User: The target is sporulation protein SsgA from Actinomycetes.

Target sequence: MTELIYPATAVLNGQHRVPVSLIYDPADPWAVTLAVGARLWLFARDLLASGVYEPAGHGDVQVRPDTGGAVDAVLVSLSSPSGTAELALPRGTVEALLDAADALVPAGHEEIDWDTEWSHLTEGPAAA

Starting antibody Fv, numbered sequentially along each chain: VH: QVQLQESGPGLVKPSQTLSLTCSFSGFSLSTSGIGVGWIRQPSGKGLEWLAYISGSGSTDYNPSLKSRLTISKDTSKNQVSLKITSVTAADTAVYFCARIERFPFDYWGQGTLVTVSS VL: DIQMTQSTSSLSASVGDRVTITCRASQRIEHKLAWYQQKPGKAVKLLIYYAQVLYSGVPSRFSGSGSGTDYTLTISSLQQEDFATYFCQQGYDDVRTFGQGTKLEIK

Predicted starting complex, target first:
């Protein structure tokens, strides 16, 4: 299965327009990747889907709708030991990715690759 | 600070095997999603991808050259090696190794020139 | 193999100019495109990946655009240090092919 790639222009911390991409790989059906700068941010597909409608998540990645902006947006707050950032993503792009992902792997019907899951368990967890 | 450096023989005679080593620092092939590839550039020409190896040991080769190429790694030494058998003058080029995550090569070595000549 | 074509092998421009370099794929590559800068005596640098995402440390005067088969690299205000050869590369399939390069010469 080929990755779905949705380019967008995000607003970083309410100030800077930055080009980003949202990426969905059906081989990892419960995750979404946000590419910005030198970083690939991996977070739950369900977190993004919930965050379109209401604040969701805690810890390093939080997602919420932007109801007060001039443009319909989804706000993604990212935290790391070196700092925090907030990206405003166009709602239409986020919804297009989620709709396309649901068409490929419907929620609650995700295929689990047990050989890949077993490899992840034996190689150690990715840091969250 | 990610760094990669190529080393090789400089001069190889036709029909022999060319062996190259990429030594790197600032990352490990044990990191998930990271790999190393080889790219070459003949004088005055473009870039040609040769091979890739991941931390898990998965390999991909340029199909036009696959029968002549072998890529391998030594994770404990932070090294990746490439062998090209039965070389000809067409294999004369600058050889680069580069780190890859997903599809782009985000860090490159400075390259090493290999000349195939009698 | 997916062939990547940069139709212009060399171009000249002045400091301050807006420069556009093009790259065409022989089939759709769905934004899996990277741009690189090569200067003599220096390591090749990644500028842009996923067609438009600017790599960290790359000046904001560089931008990428395009979709399907047609992609462009734009330098909005050319600087002296931008004298270099620029390559595109597709990552859509397992065979990573490069364009033949465009040499940018500053008058």
């Amino acid at each position: 299965m080929t990755e779905l790639i949705y380019p967008a222009t995000a607003v970083l911390n309410g100030q800077h327009r930055v080009p980003v991409s949202l990426i969905y790989d059906p081989a990892d059906p419960w995750a979404v990747t946000l590419a910005v700068g030198a970083r690939l941010w991996l977070f739950a597909r369900d977190l993004l889907a919930s965050g379109v409608y209401e604040p969701a998540g805690h810890g390093d990645v939080q997602v919420r709708p932007d109801t007060g902006g001039a443009v319909d947006a989804v706000l993604v707050s990212l935290s790391s030991p070196s700092g925090t950032a907030e990206l405003a993503l166009p709602r239409g792009t986020v919804e297009a990715l989620l709709d396309a992902a649901d068409a490929l792997v419907p929620a609650g019907h995700e295929e689990i690759d047990w050989d890949t899951e077993w490899s992840h368990l034996t190689e150690g967890p990715a840091a969250a | 600070q990610v760094q990669l450096q190529e080393s090789g023989p400089g001069l190889v005679k036709p029909s022999q095997t060319l062996s190259l080593t990429c030594s790197f620092s600032g990352f490990s092939l044990s990191t998930s999603g990271i790999g190393v590839g080889w790219i070459r550039q003949p004088s005055g020409k473009g870039l040609e991808w040769l091979a890739y190896i991941s931390g898990s040991g998965s390999t991909d080769y340029n199909p036009s050259l696959k029968s002549r190429l072998t890529i391998s790694k030594d994770t404990s030494k932070n090294q990746v090696s490439l062998k090209i058998t039965s070389v000809t003058a067409a294999d004369t080029a600058v050889y680069f190794c580069a780190r890859i995550e997903r599809f782009p090569f985000d860090y490159w070595g400075q390259g090493t020139l290999v000349t195939v000549s009698s | 193999d997916i062939q990547m074509t940069q139709s212009t092998s060399s171009l000249s421009a002045s400091v301050g100019d807006r420069v556009t370099i093009t790259c065409r794929a022989s089939q759709r590559i769905e934004h899996k495109l990277a741009w690189y800068q090569q200067k003599p005596g220096k390591a090749v640098k990644l500028l842009i990946y996923y067609a438009q995402v600017l790599y960290s440390g790359v000046p904001s005067r560089f931008s990428g655009s395009g979709s399907g088969t047609d992609y462009t690299l734009t330098i909005s205000s050319l600087q002296q240090e931008d004298f270099a050869t620029y390559f595109c590369q597709q990552g859509y399939d397992d065979v990573r092919t490069f364009g033949q390069g465009t040499k940018l010469e500053i008058k």

All structures and binding outcomes here are computed predictions rather than measurements.

What does light-chain p.Tyr55Leu do?

Advisor: The modelled interface deteriorates sharply. In CDR-L2, Tyr55 rests against the target's loop residue Ala38, whereas the leucine candidate cannot be placed reliably. A flat ring may cover this loop better than a branched side chain. The starting design remains the current lead.

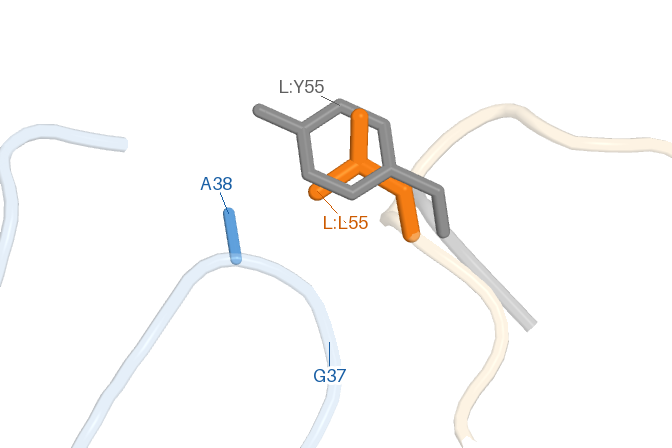
Light-chain p.Tyr55Leu, with the old side chain gray, the new one orange, and target Gly37 and Ala38 blue. These views use one predicted model apiece and draw its polar contacts as dashes; the discussion ignores those that don't recur across predictions.

User: What about light-chain p.His31Tyr?

Advisor: The modelled interface improves, and this becomes the current lead. Both rings at this CDR-L1 position lie against target Ile5 and Pro7, but the larger tyrosine probably suits that nonpolar strand surface better. Elsewhere, light-chain Val53 gains contact with target Ser21, while heavy-chain Arg102 loses contact with target Leu40.

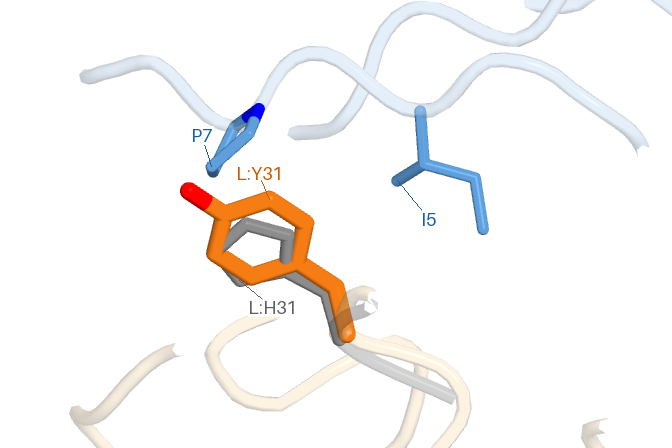
Light-chain p.His31Tyr beside target Ile5 and Pro7.

User: And light-chain p.Tyr31Ile at the same position?

Advisor: The modelled interface deteriorates greatly, so tyrosine stays. Its packing against target Ile5 and Pro7 gives way to an uncertain arrangement. Hydrophobicity alone seems insufficient, since histidine and tyrosine both offer a flat face that isoleucine lacks.

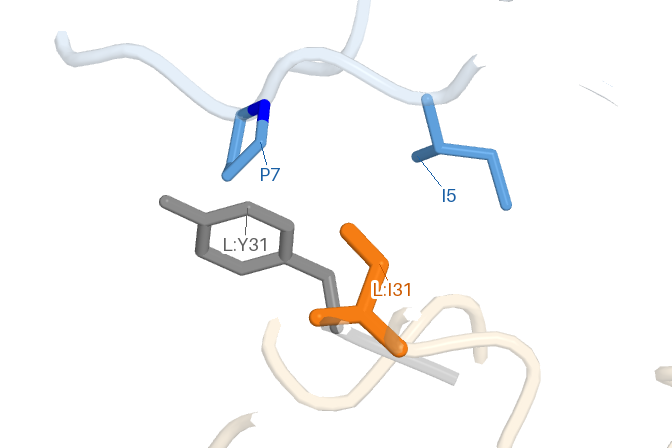
Light-chain p.Tyr31Ile with target Ile5 and Pro7.

User: How does heavy-chain p.Arg102Gln fare?

Advisor: The modelled interface deteriorates severely. From CDR-H3, Arg102 forms a salt bridge with target Glu3 and both touches and hydrogen-bonds to target Thr33. Glutamine yields no dependable pose, plausibly because it is shorter and has no charge to pair with the acid. Arginine is kept.

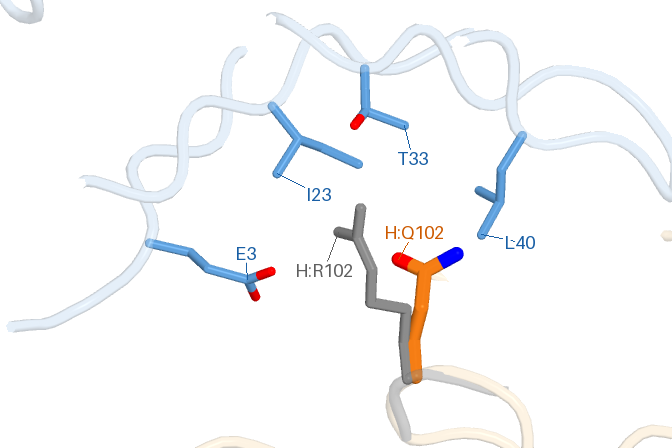
Heavy-chain p.Arg102Gln laid onto the earlier pose, with target Glu3, Thr33 and Leu40.

User: What happens with light-chain p.Tyr50Trp?

Advisor: The modelled interface deteriorates, and the current lead stands. Tyr50 in CDR-L2 sits against target Ile5, Ser21, Ile23 and Ala35. Tryptophan keeps only the isoleucines, and the binder shifts, perhaps to accommodate the bulkier ring.

Light-chain Lys32 trades its salt bridge with target Glu3 for a hydrogen bond to that residue's backbone, and light-chain Gln52 gains a hydrogen bond to target Ser21. Heavy-chain Glu101 loses contact with target Leu40, and heavy-chain Arg102 loses its hydrogen bond to target Thr33.

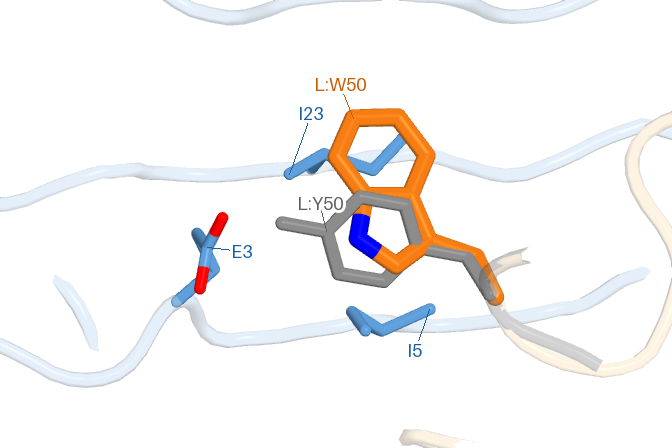
Light-chain p.Tyr50Trp near target Glu3, Ile5 and Ile23, with the old binder laid onto the new pose.

User: What about light-chain p.Gln52Arg?

Advisor: Here the modelled interface deteriorates steeply. Gln52 in CDR-L2 touches target Pro7 and Pro19 and hydrogen-bonds to the backbone of target Ala8 and Val20. Arginine leaves the placement unresolved. Its side chain is longer and cannot accept hydrogen bonds, which may prevent it from matching these strands. Glutamine stays.

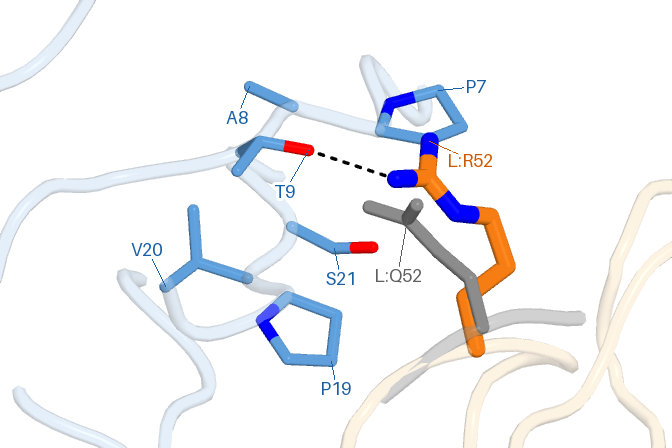
Light-chain p.Gln52Arg among target Pro7, Ala8, Pro19 and Val20.

User: And light-chain p.Glu30Asn?

Advisor: The modelled interface improves, so the substitution joins light-chain Tyr31 in the current lead. Glutamate at this CDR-L1 position only grazes target Ile5, while asparagine hydrogen-bonds to the backbone of target Glu3. Removing a negative charge near that acidic residue may also help. Heavy-chain Arg102 regains contact with target Leu40.

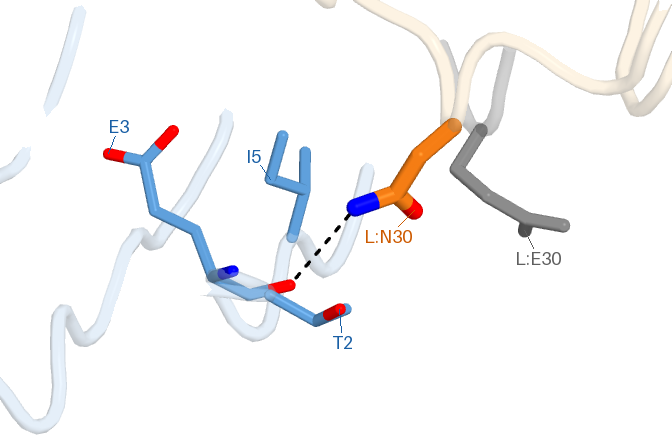
Light-chain p.Glu30Asn beside target Thr2, Glu3 and Ile5.

User: What does light-chain p.Tyr55Glu do?

Advisor: It makes the modelled interface deteriorate sharply and is dropped. Tyrosine leans on target Ala38, but no trustworthy arrangement emerges with glutamate. A charged carboxylate is probably a poor partner for alanine's methyl group.

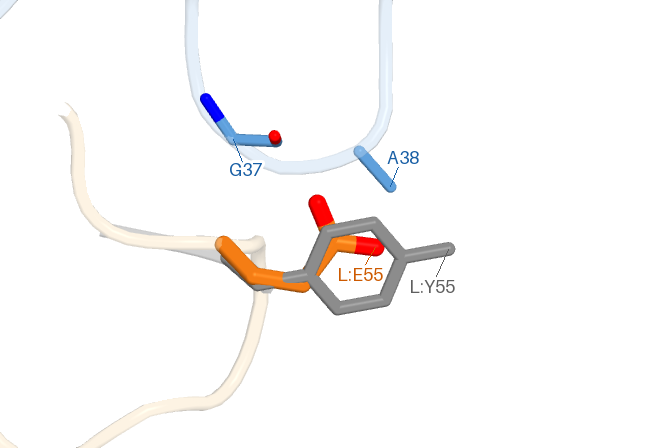
Light-chain p.Tyr55Glu overlaid on the earlier pose, with target Gly37 and Ala38.

User: How about heavy-chain p.Arg102Leu?

Advisor: The modelled interface deteriorates greatly, leaving the current lead unchanged. Arginine pairs with target Glu3, hydrogen-bonds to Thr33 and touches Thr33 and Leu40, while the leucine candidate has no reliable placement. With neither glutamine nor leucine able to stand in, charge combined with reach appears important.

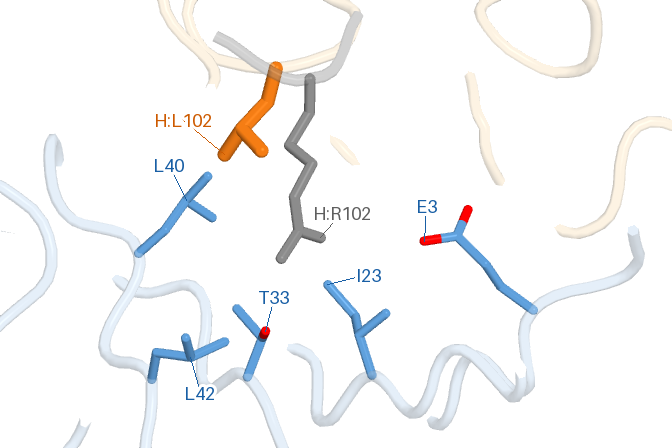
Heavy-chain p.Arg102Leu laid onto the earlier pose, near target Glu3, Thr33 and Leu40.

User: What comes of light-chain p.Tyr49Arg?

Advisor: The modelled interface deteriorates severely, so Tyr49 stays. This framework tyrosine lies against target Ala35 and Gly37 and hydrogen-bonds to the Gly37 backbone. Arginine bonds to the backbone of target Gly37, Ala38 and Arg39 and touches Ala38 and Leu40, while light-chain Tyr92 gains contact with target Thr2. These added contacts do not explain the result, though losing the ring over Ala35 may matter.

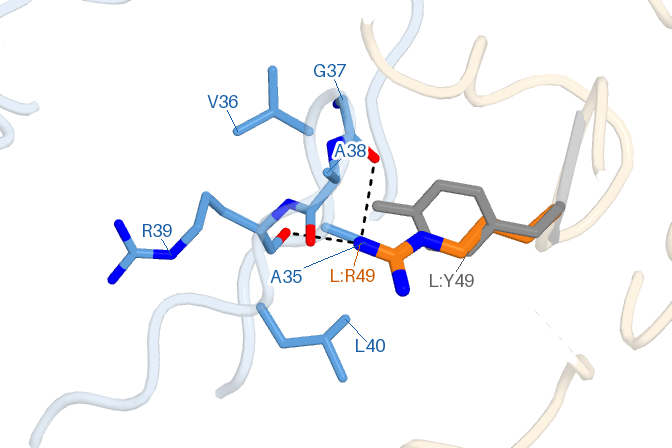
Light-chain p.Tyr49Arg along target residues Ala35 to Leu40.

User: And light-chain p.Val53Ile?

Advisor: The modelled interface deteriorates steeply. Val53 in CDR-L2 nestles against target Val20, Ala35 and Val36, and with isoleucine the pose becomes uncertain. The site may have no room for even one more carbon. Valine is retained.

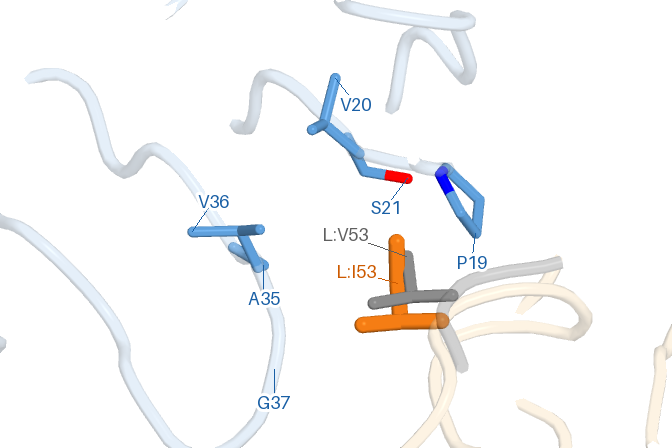
Light-chain p.Val53Ile near target Val20, Ala35 and Val36.

User: What about light-chain p.Gln52Ser?

Advisor: With serine the modelled interface deteriorates greatly, and the current lead holds. No clear pose emerges. Serine is probably too short to reproduce glutamine's bonds to the backbone of target Ala8 and Val20, or its packing against the neighbouring prolines.

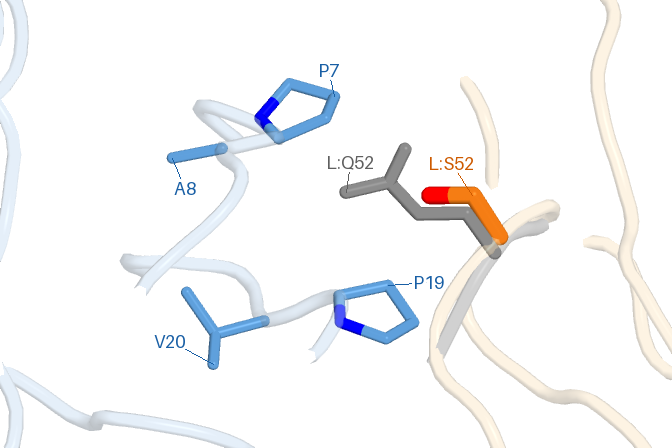
Light-chain p.Gln52Ser overlaid on the earlier pose, with target Pro7, Ala8, Pro19 and Val20.

User: And light-chain p.Gln52Trp?

Advisor: The modelled interface again deteriorates sharply, so glutamine remains. Although aromatic rings often pack well against proline, this candidate cannot be placed with confidence. Alongside arginine and serine, it suggests that the site between target Pro7 and Pro19 favors glutamine's size and backbone-bonding amide.

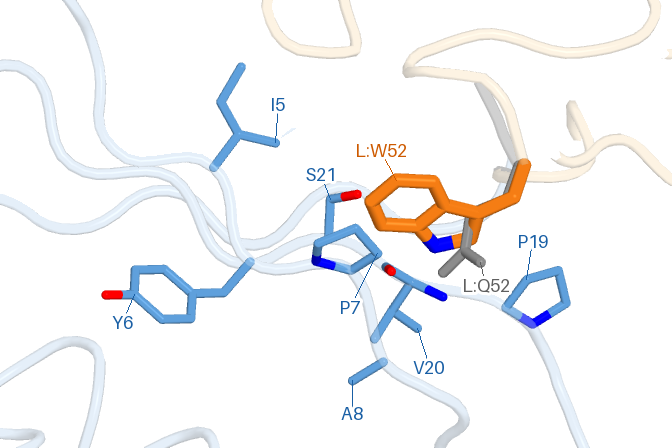
Light-chain p.Gln52Trp laid onto the earlier pose, among target Pro7, Ala8, Pro19 and Val20.

User: How does heavy-chain p.Glu101Phe fare?

Advisor: The modelled interface improves, making this candidate the current lead. Glutamate at this CDR-H3 position touches only target Leu40, whereas phenylalanine spreads across Ala38, Arg39 and Leu40. The broader packing seems to outweigh losses elsewhere: the hydrogen bonds from heavy-chain Arg102 to target Thr33 and from light-chain Gln52 to the target's Ala8 backbone, and the contact between light-chain Val53 and target Ala35.

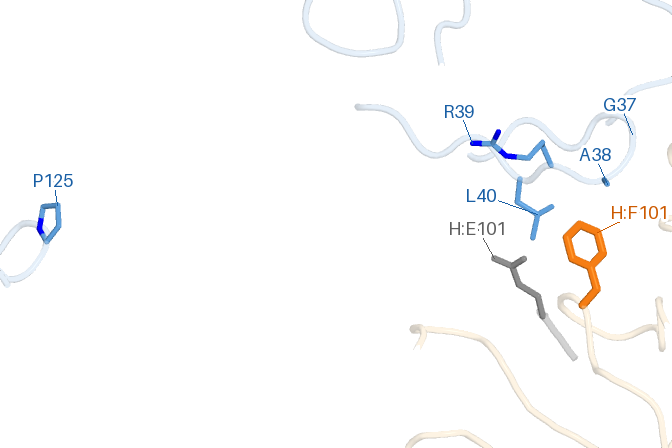
Heavy-chain p.Glu101Phe beside target Ala38, Arg39 and Leu40.

User: What does light-chain p.Tyr55Glu do in this background?

Advisor: The modelled interface deteriorates severely here too, and tyrosine is kept. Replacing the ring that meets target Ala38 again leaves no dependable pose, so the contact from heavy-chain Phe101 to the same alanine apparently cannot compensate.

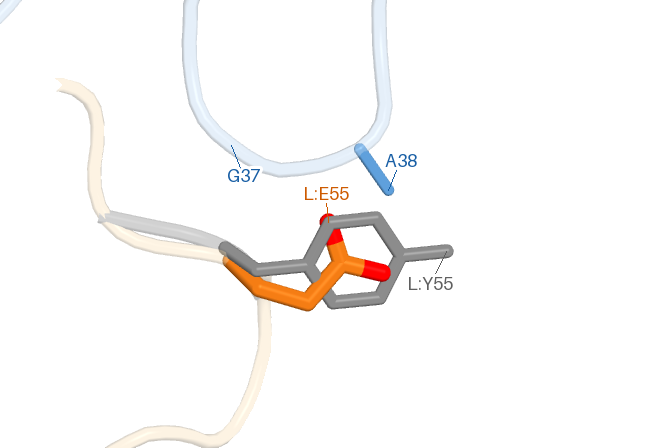
Light-chain p.Tyr55Glu superimposed on the earlier pose, near target Gly37 and Ala38.

User: And light-chain p.Val53Ala?

Advisor: The modelled interface deteriorates greatly, so valine stays. It now touches target Val20, Ser21 and Val36, while alanine leaves the binder's position in doubt. Alanine presumably underfills a space that isoleucine overfills.

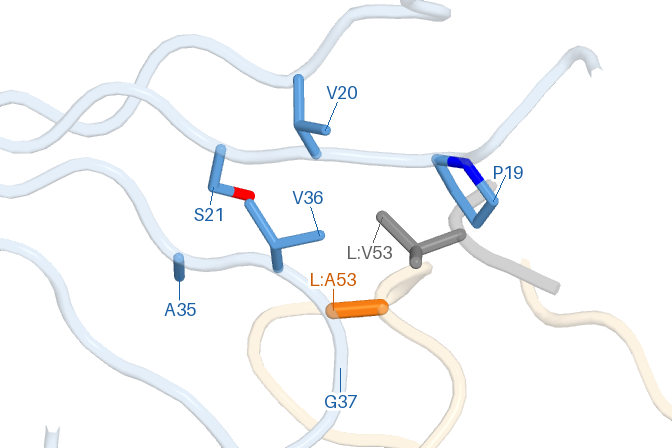
Light-chain p.Val53Ala with target Val20, Ser21 and Val36.

User: Which design comes out best overall?

Advisor: It carries light-chain p.Glu30Asn + p.His31Tyr and heavy-chain p.Glu101Phe. Its modelled interface improves greatly over the start, and the predicted interface is of moderate confidence.

Final sequence: VH: QVQLQESGPGLVKPSQTLSLTCSFSGFSLSTSGIGVGWIRQPSGKGLEWLAYISGSGSTDYNPSLKSRLTISKDTSKNQVSLKITSVTAADTAVYFCARIFRFPFDYWGQGTLVTVSS VL: DIQMTQSTSSLSASVGDRVTITCRASQRINYKLAWYQQKPGKAVKLLIYYAQVLYSGVPSRFSGSGSGTDYTLTISSLQQEDFATYFCQQGYDDVRTFGQGTKLEIK

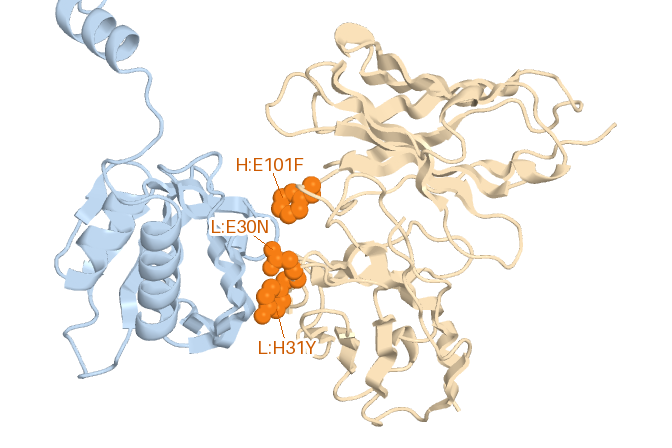
The whole final complex, with the target pale blue, the binder pale orange, and side chains that differ from the start as orange spheres.

User: What does this target want from a binder?

Advisor: The predictions favor aromatic rings over the target's nonpolar patches: light-chain Tyr31 on Ile5 and Pro7, Tyr50 on Ile5, Ile23 and Ala35, Tyr49 on Ala35 and Gly37, and Tyr55 on Ala38, with heavy-chain Phe101 across Ala38 to Leu40.

Around target Glu3, they favor positive or neutral polar partners: heavy-chain Arg102 and light-chain Lys32 for salt bridges, and light-chain Asn30 for its backbone. Near target Val20, they favor the amide of light-chain Gln52 and the compact branch of light-chain Val53. Light-chain Ser56 bonds to the target's Ala38 backbone, though no candidate tests it or Lys32.

They argue against replacing the rings at light-chain 31, 49 and 55 with nonaromatic side chains, enlarging light-chain Tyr50, resizing light-chain Gln52 or Val53, and removing the charge of heavy-chain Arg102.